The target is a phage tail assembly chaperone from Clostridium.

Target sequence: MINLNIKDVLENAGILDEKNSEKTKELEIASLKDIGDGKITIKSFDDETLDRIEKMSKTAFELNKNAVYQGCIEPNLKDKEFQEGLKCKANPLGVVRKMFSRAEVEMIATEIGKLSGMYQQKDMVKEIKN

Starting minibinder sequence: MVFRKFSEKEKAQFKAFALEKAKKFFSKEEVENMKEVSDEEFVEYYQEQFEEDEDVEAFLEEFLEEIENQ

Folding the sequences together gives this model.
């Protein structure tokens, strides 16, 4: 067994780039199936973004809304004309509840968390026993 | 809490309060878009939504506590 050393890490920097890269995934929202096939695209968060969302959120549901707002990239929830059309320009987070039920927000936020590696702790770090 | 009518001064204070909080989370472009909403429409949005959204209710309560401490 060979420990990691900095030379090997540097020679394989592409692996680090992929490990830290933003990931995306499509989800199907059954309630929206008659609107553009009901599909949305979500993205993973880096640690800085997760930190900011957690610090700005006072409740679990507020955290879920913030995660969906920042993590749903198609449709673009940040689009000005979209927010104007949904009459939520005074509070951009309002677009989330206009589009998605409370239950849908929770499920989408969970998928964003999974994509960000938040729920895969079992094999993430393992003790070596000899 | 019980919804009440805001004075014109309080409407401007509320919008300023909301924009200051928004700067910590939203991009500059998003904040500029929020600024386009009049003071009246800004307050109207939050007061219409507070019973359907506990986060909005908590936000309104935070504002009212802040102006009481001025």
């Amino acid at each position: 067994m060979i420990n990691l050393n900095i030379k090997d890490v540097l020679e394989n920097a592409g692996i680090l780039d992929e490990k830290n890269s933003e990931k995306t995934k499509e989800l199907e929202i059954a309630s929206l199936k008659d609107i553009g096939d009901g599909k949305i695209t979500i993205k993973s968060f880096d640690d800085e973004t997760l930190d900011r969302i957690e610090k700005m959120s006072k409740t679990a549901f507020e955290l879920n809304k913030n995660a969906v707002y920042q993590g749903c990239i198609e449709p673009n929830l940040k689009d000005k004309e979209f927010q104007e059309g949904l009459k939520c320009k005074a509070n951009p987070l309002g677009v989330v509840r206009k589009m998605f039920s409370r239950a849908e927000v929770e499920m989408i936020a969970t998928e964003i968390g999974k994509l960000s590696g938040m729920y895969q702790q079992k094999d993430m770090v393992k003790e070596i026993k000899n | 809490m019980v919804f009440r009518k805001f004075s014109e001064k309080e409407k401007a204070q509320f919008k300023a309060f909301a924009l200051e909080k928004a700067k910590k989370f939203f991009s500059k472009e998003e904040v500029e878009n929020m600024k386009e909403v009049s003071d009246e429409e800004f307050v109207e949005y939050y007061q219409e939504q507070f019973e359907e959204d506990e986060d909005v209710e908590a936000f309104l309560e935070e504002f009212l506590e802040e102006i009481e401490n001025q």

All structures and outcomes here are computed predictions, and none has been confirmed by experiment.

Q: Binder residue V37 sits in a loop, resting against the target's K89 and A90. What does the replacement V37→W do?

A: This candidate is expected to be a much weaker binder, so the starting design remains the reference, the best design so far. W37 keeps both contacts, reaches target K87 and hydrogen-bonds to target E84. Those gains don't explain the drop, though the loop may struggle to accommodate so large a ring.

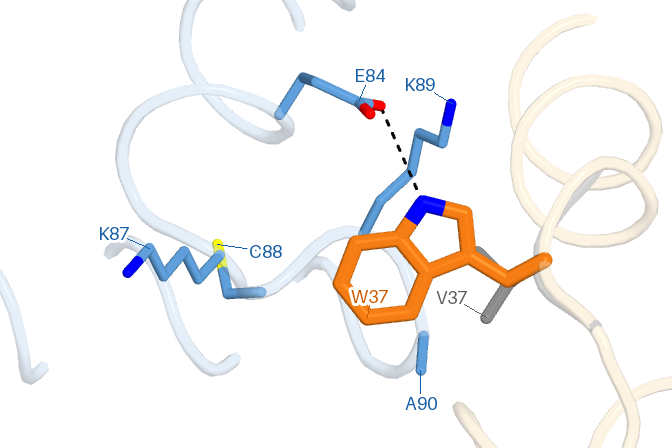
V37→W beside target E84, K87, K89 and A90, with the old side chain gray, the new one orange and target residues blue. These views use one predicted model apiece and draw its polar contacts as dashes; a bond that most other predictions lack is treated as absent in the text.

Q: F25, in binder helix 1, touches target I53, M56, N66 and Q70. D55, in helix 4, hydrogen-bonds to target T59 and forms a salt bridge with K65, close to the like-charged E62. What about F25→A with D55→N?

A: The modelled interaction is about the same, and the reference stays. A25 touches only target M56, while N55 hydrogen-bonds to target K65. Neither the ring nor the charge looks essential, although opposing effects could be cancelling.

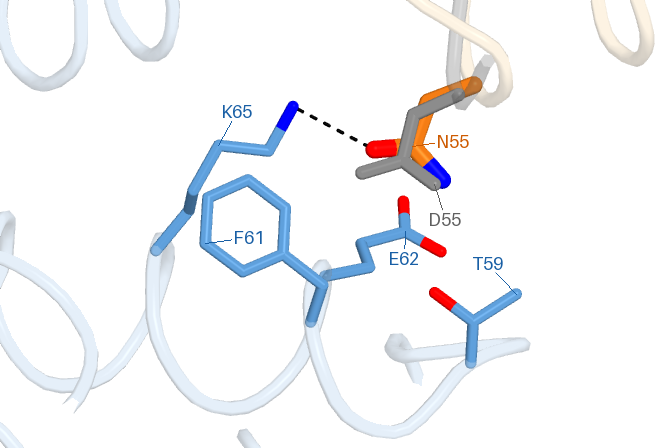
D55→N with target T59, F61, E62 and K65.

Q: In binder helix 2, N33 lies against target K80 and M34 against target P92. How do N33→M and M34→P fare together?

A: The modelled interaction gets much weaker, and the binder can't be placed reliably. Proline is the natural suspect, since it lacks the backbone NH that a helix needs, but this pair doesn't separate the two replacements.

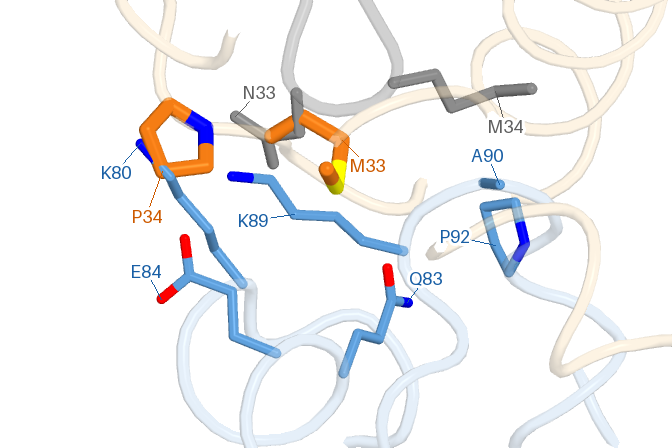
N33→M and M34→P laid onto the reference's pose, near target K80, K89, A90 and P92.

Q: The binder's E30, in helix 2, hydrogen-bonds to target Y69 and touches K78, while its F42, in helix 3, meets target A90. What follows from E30→D and F42→I?

A: A far weaker binder is expected, with no dependable bound structure to inspect. The shorter aspartate might fall short of Y69, and isoleucine might fill the ring's space poorly.

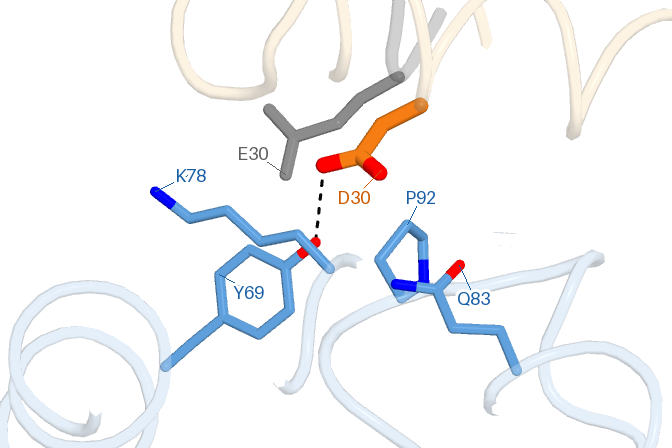
E30→D with target Y69, K78, Q83 and P92.

Q: K21, in binder helix 1, has no consistent target contact, whereas Y46, in helix 3, lies over target A90 and N91. What happens with K21→H and Y46→E?

A: The modelled interaction gets weaker. E46 hydrogen-bonds to N91 but gives up the ring's packing, and the binder's F25 and F26 also lose contacts. Uncovering the target loop is a plausible cause, though H21 may contribute.

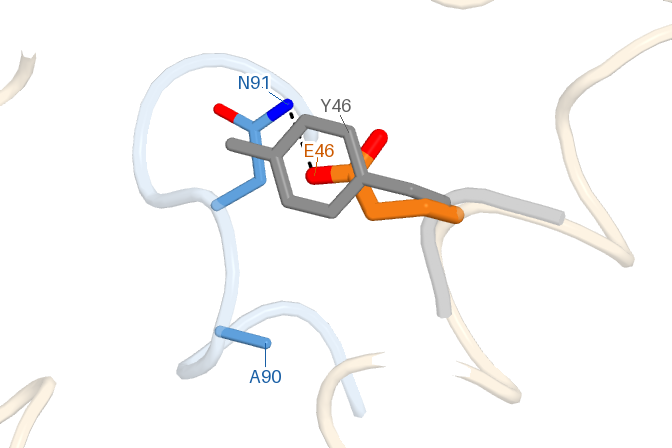
Y46→E beside target A90 and N91.

Q: K24, in binder helix 1, only grazes target R52. What if K24→W is combined with V37→A, trimming the loop residue that meets target K89 and A90?

A: Predicted binding is essentially unchanged, and neither replacement is kept. W24 just brushes target M56, and A37 still touches K89. The binder's N33 and Y46 gain hydrogen bonds to target K89 and N91 respectively, perhaps offsetting lost packing on A90.

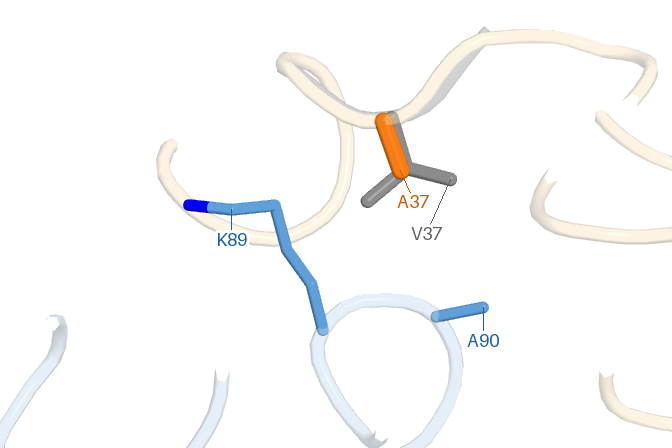
V37→A beside target K89 and A90.

Q: The binder's M34 contacts target P92, and its Y46 covers the neighbouring A90 and N91. Where do M34→W and Y46→S lead?

A: This candidate is expected to be a much weaker binder, and its position on the target is uncertain. Crowding at position 34, lost coverage at 46, or both could be responsible.

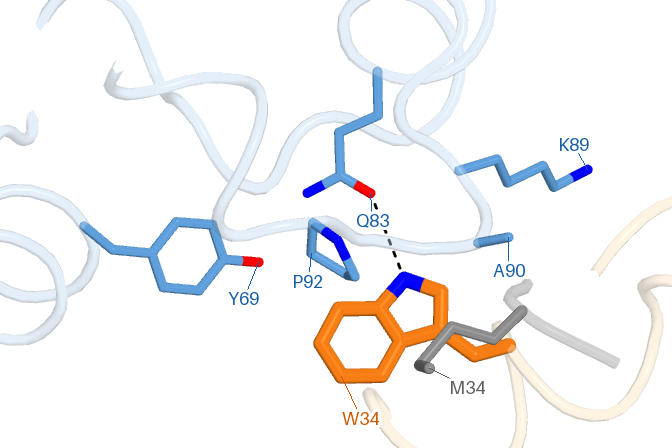
M34→W with target Y69, Q83, K89, A90 and P92.

Q: What does M34→W do alone, changing just the helix 2 residue that meets target P92?

A: Again the modelled interaction gets much weaker, with no trustworthy placement. Tryptophan here is enough to cause a large loss even with the binder's Y46 intact. Flexible methionine probably fits a space that a rigid double ring cannot.

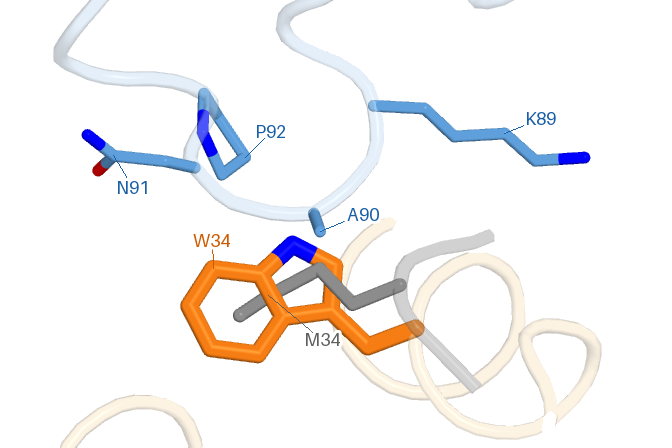
M34→W with target K89, A90, N91 and P92.

Q: In binder helix 3, Y45 and Y46 both touch target A90 and N91, and Y45 also reaches target C88. How about Y45→D with Y46→N?

A: The result is expected to be a weaker binder. D45 touches only target K87, and N46 hydrogen-bonds to N91. Small polar groups seem a poor substitute for broad packing on this loop.

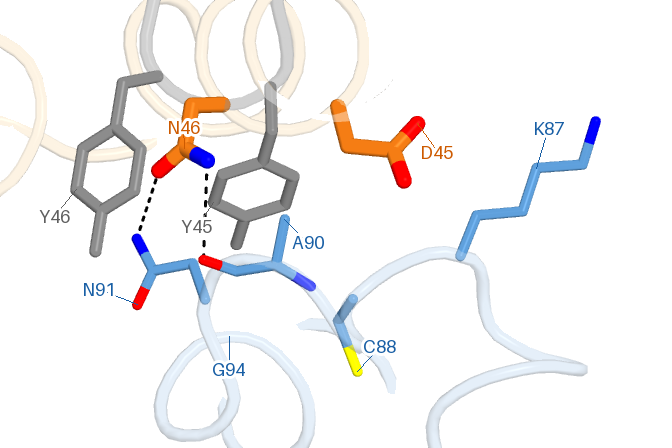
Y45→D and Y46→N with target K87, C88, A90, N91 and G94.

Q: The binder's F25 rests on target I53, M56, N66 and Q70, and its Y45 on target C88, A90 and N91. What comes of F25→T and Y45→I?

A: The modelled interaction gets stronger, and this candidate becomes the reference. T25 touches only M56, while I45 sits against target K87 and A90. The binder's M34 now reaches A90 too, and its Y46 hydrogen-bonds to that residue's backbone. A compact hydrophobic side chain at 45 may let its neighbours settle onto the loop, though either replacement could be contributing.

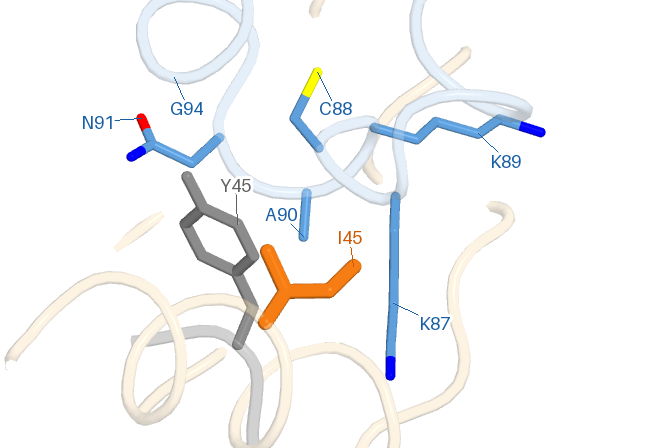
Y45→I with target K87 through N91 and G94.

Q: The binder's Y46 now packs and hydrogen-bonds at target A90, and its D55 engages target T59, E62 and K65. What is the effect of Y46→I with D55→K?

A: This pair is expected to make a weaker binder. I46 touches only target N91. K55 forms a salt bridge with target E62, but the binder's bridges to target K58, K65 and R102 disappear. A new one to target R97 apparently can't make up for the losses at both sites.

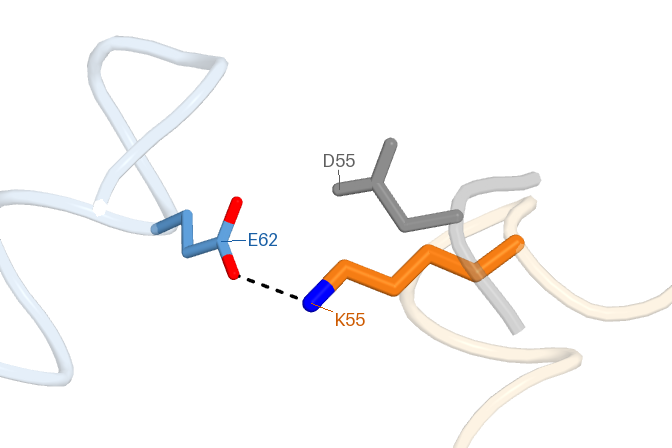
D55→K near target E62, with the reference binder laid onto the candidate's pose.

Q: I45, in binder helix 3, contacts target K87 and A90. What does I45→F change?

A: The modelled interaction gets weaker. F45 touches target C88, A90 and N91, as tyrosine did, and the binder's Y46 loses its hydrogen bond to the A90 backbone. This single replacement suggests that a ring at 45 keeps its neighbour from seating well.

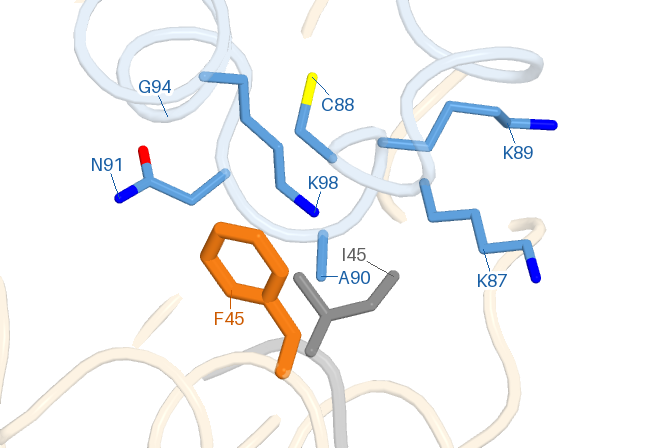
I45→F with target K87 through N91, G94 and K98.

Q: F26, in a binder loop, lies against target Y69 and P92, while the binder's Y46 covers target A90 and N91. How do F26→Y and Y46→W compare?

A: The candidate is expected to be a stronger binder, and both replacements enter the reference. Y26 keeps its packing and adds a hydrogen bond to the backbone of target L93. W46 preserves both the packing and the bond to the A90 backbone. The added hydroxyl, the broader ring, or both may account for the gain.

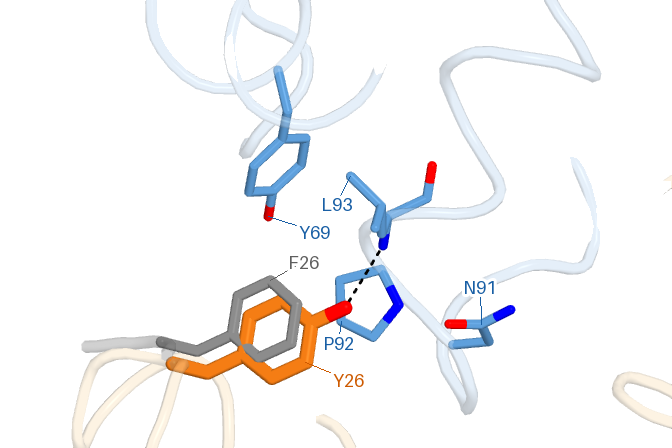
F26→Y with target Y69, N91, P92 and L93.

Q: The binder's W46 spans target A90 and N91 and bonds to the A90 backbone. What happens with W46→V?

A: The modelled interaction gets much weaker. V46 makes no lasting target contact, and the binder's M34, E54 and D55 each lose an interaction. Valine is short and has no side-chain hydrogen bond donor, so it probably can't anchor helix 3 on the loop.

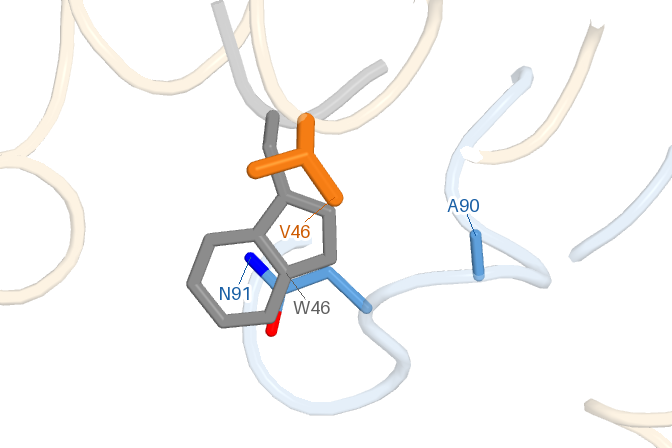
W46→V beside target A90 and N91.

Q: The binder's E30 hydrogen-bonds to target Y69, and its F42 touches target A90. What about E30→V with F42→V?

A: A weaker binder is expected. V30 trades Y69 for contact with target P92. V42 still touches A90, but the binder's W46 no longer packs there. The missing hydrogen bond or poorer support for W46 could matter, but these positions again change together.

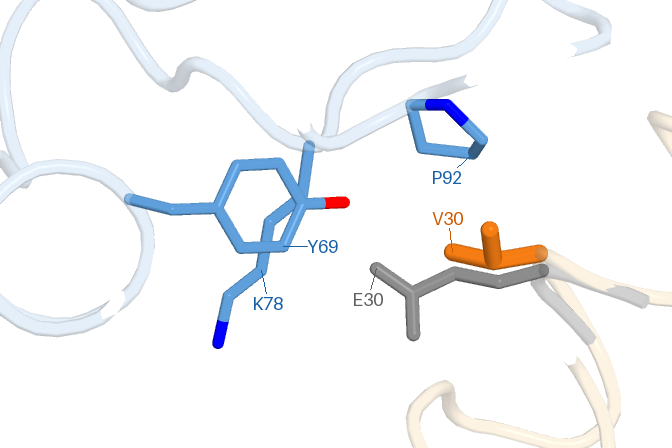
E30→V with target Y69, K78 and P92.

Q: N33, in binder helix 2, meets target K80, and E52, in helix 3, scarcely reaches target R97. What do N33→M and E52→D bring?

A: The modelled interaction holds about level, so the reference stands. M33 spreads across target K80, Q83, K89 and P92, and D52 hydrogen-bonds through its backbone to R97. Extra contacts need not improve predicted binding. The tolerance of M33 also points to proline as the problem in the earlier pairing.

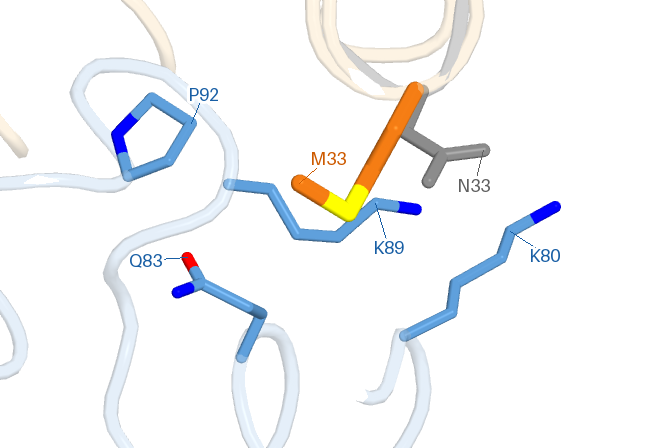
N33→M with target K80, Q83, K89 and P92.

Q: The binder's F42 rests on target A90, and its D55 makes polar links to target T59 and K65. How do F42→L and D55→L turn out?

A: The modelled interaction gets weaker. L42 still touches A90, but L55 has no stable partner, and the binder's I45 loses target K87 and C88. Leucine can't reproduce aspartate's polar bonds, which may explain part of the loss.

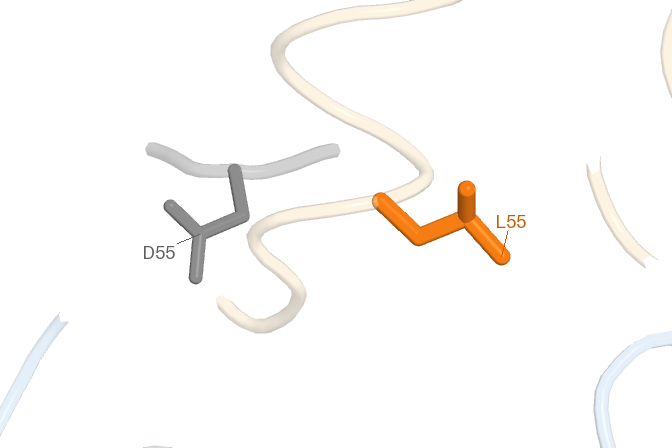
D55→L, with the reference binder laid onto the candidate's pose and no target residue near enough to draw.

Q: F50, in binder helix 3, has no regular contact with the target. What does F50→A do?

A: This candidate is expected to be a stronger binder and becomes the reference. A50 has no regular contact either. Elsewhere, the binder's Q49 meets target N91 and its D55 bonds to the backbone of target E62, while contacts with target C88 and R102 are lost. The contacts offer no clear explanation, though removing bulk may let the helices settle differently.

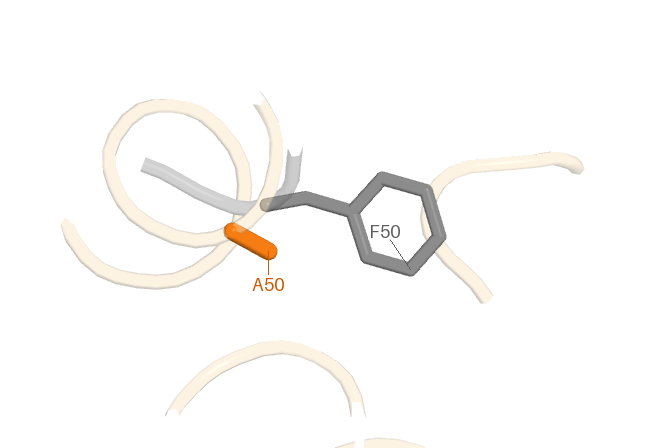
F50→A, with no target residue near enough to draw.

That last candidate is the best overall. It carries F25→T, F26→Y, Y45→I, Y46→W and F50→A, has a confidently predicted interface, and is expected to be a much stronger binder than the start.

Final sequence: MVFRKFSEKEKAQFKAFALEKAKKTYSKEEVENMKEVSDEEFVEIWQEQAEEDEDVEAFLEEFLEEIENQ

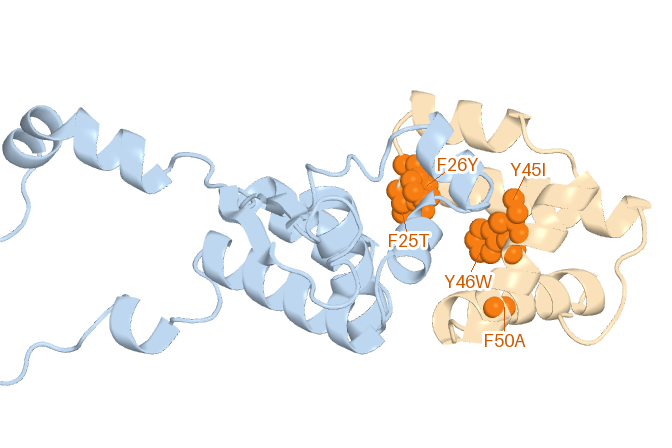
The final complex, with the target pale blue, the binder pale orange and side chains that differ from the start as orange spheres.

The predictions favor a binder that fits closely around the target's stretch from K87 to L93. That means a large aromatic able to hydrogen-bond at binder position 46, compact isoleucine at 45, flexible methionine at 34 and a small side chain at 37. Tyrosine at 26, tested only alongside W46, adds a bond to the target backbone. Position 25 can be small, and alanine is preferred to phenylalanine at 50.

Around this core, the favored design pairs its acidic E36, E48, D53, D55 and E62 with target lysines. Paired replacements tentatively support keeping glutamate at 30, phenylalanine at 42 and aspartate or asparagine at 55. The predictions argue against tryptophan at 34 or 37, proline at 34, a ring at 45 and smaller, non-aromatic side chains at 46.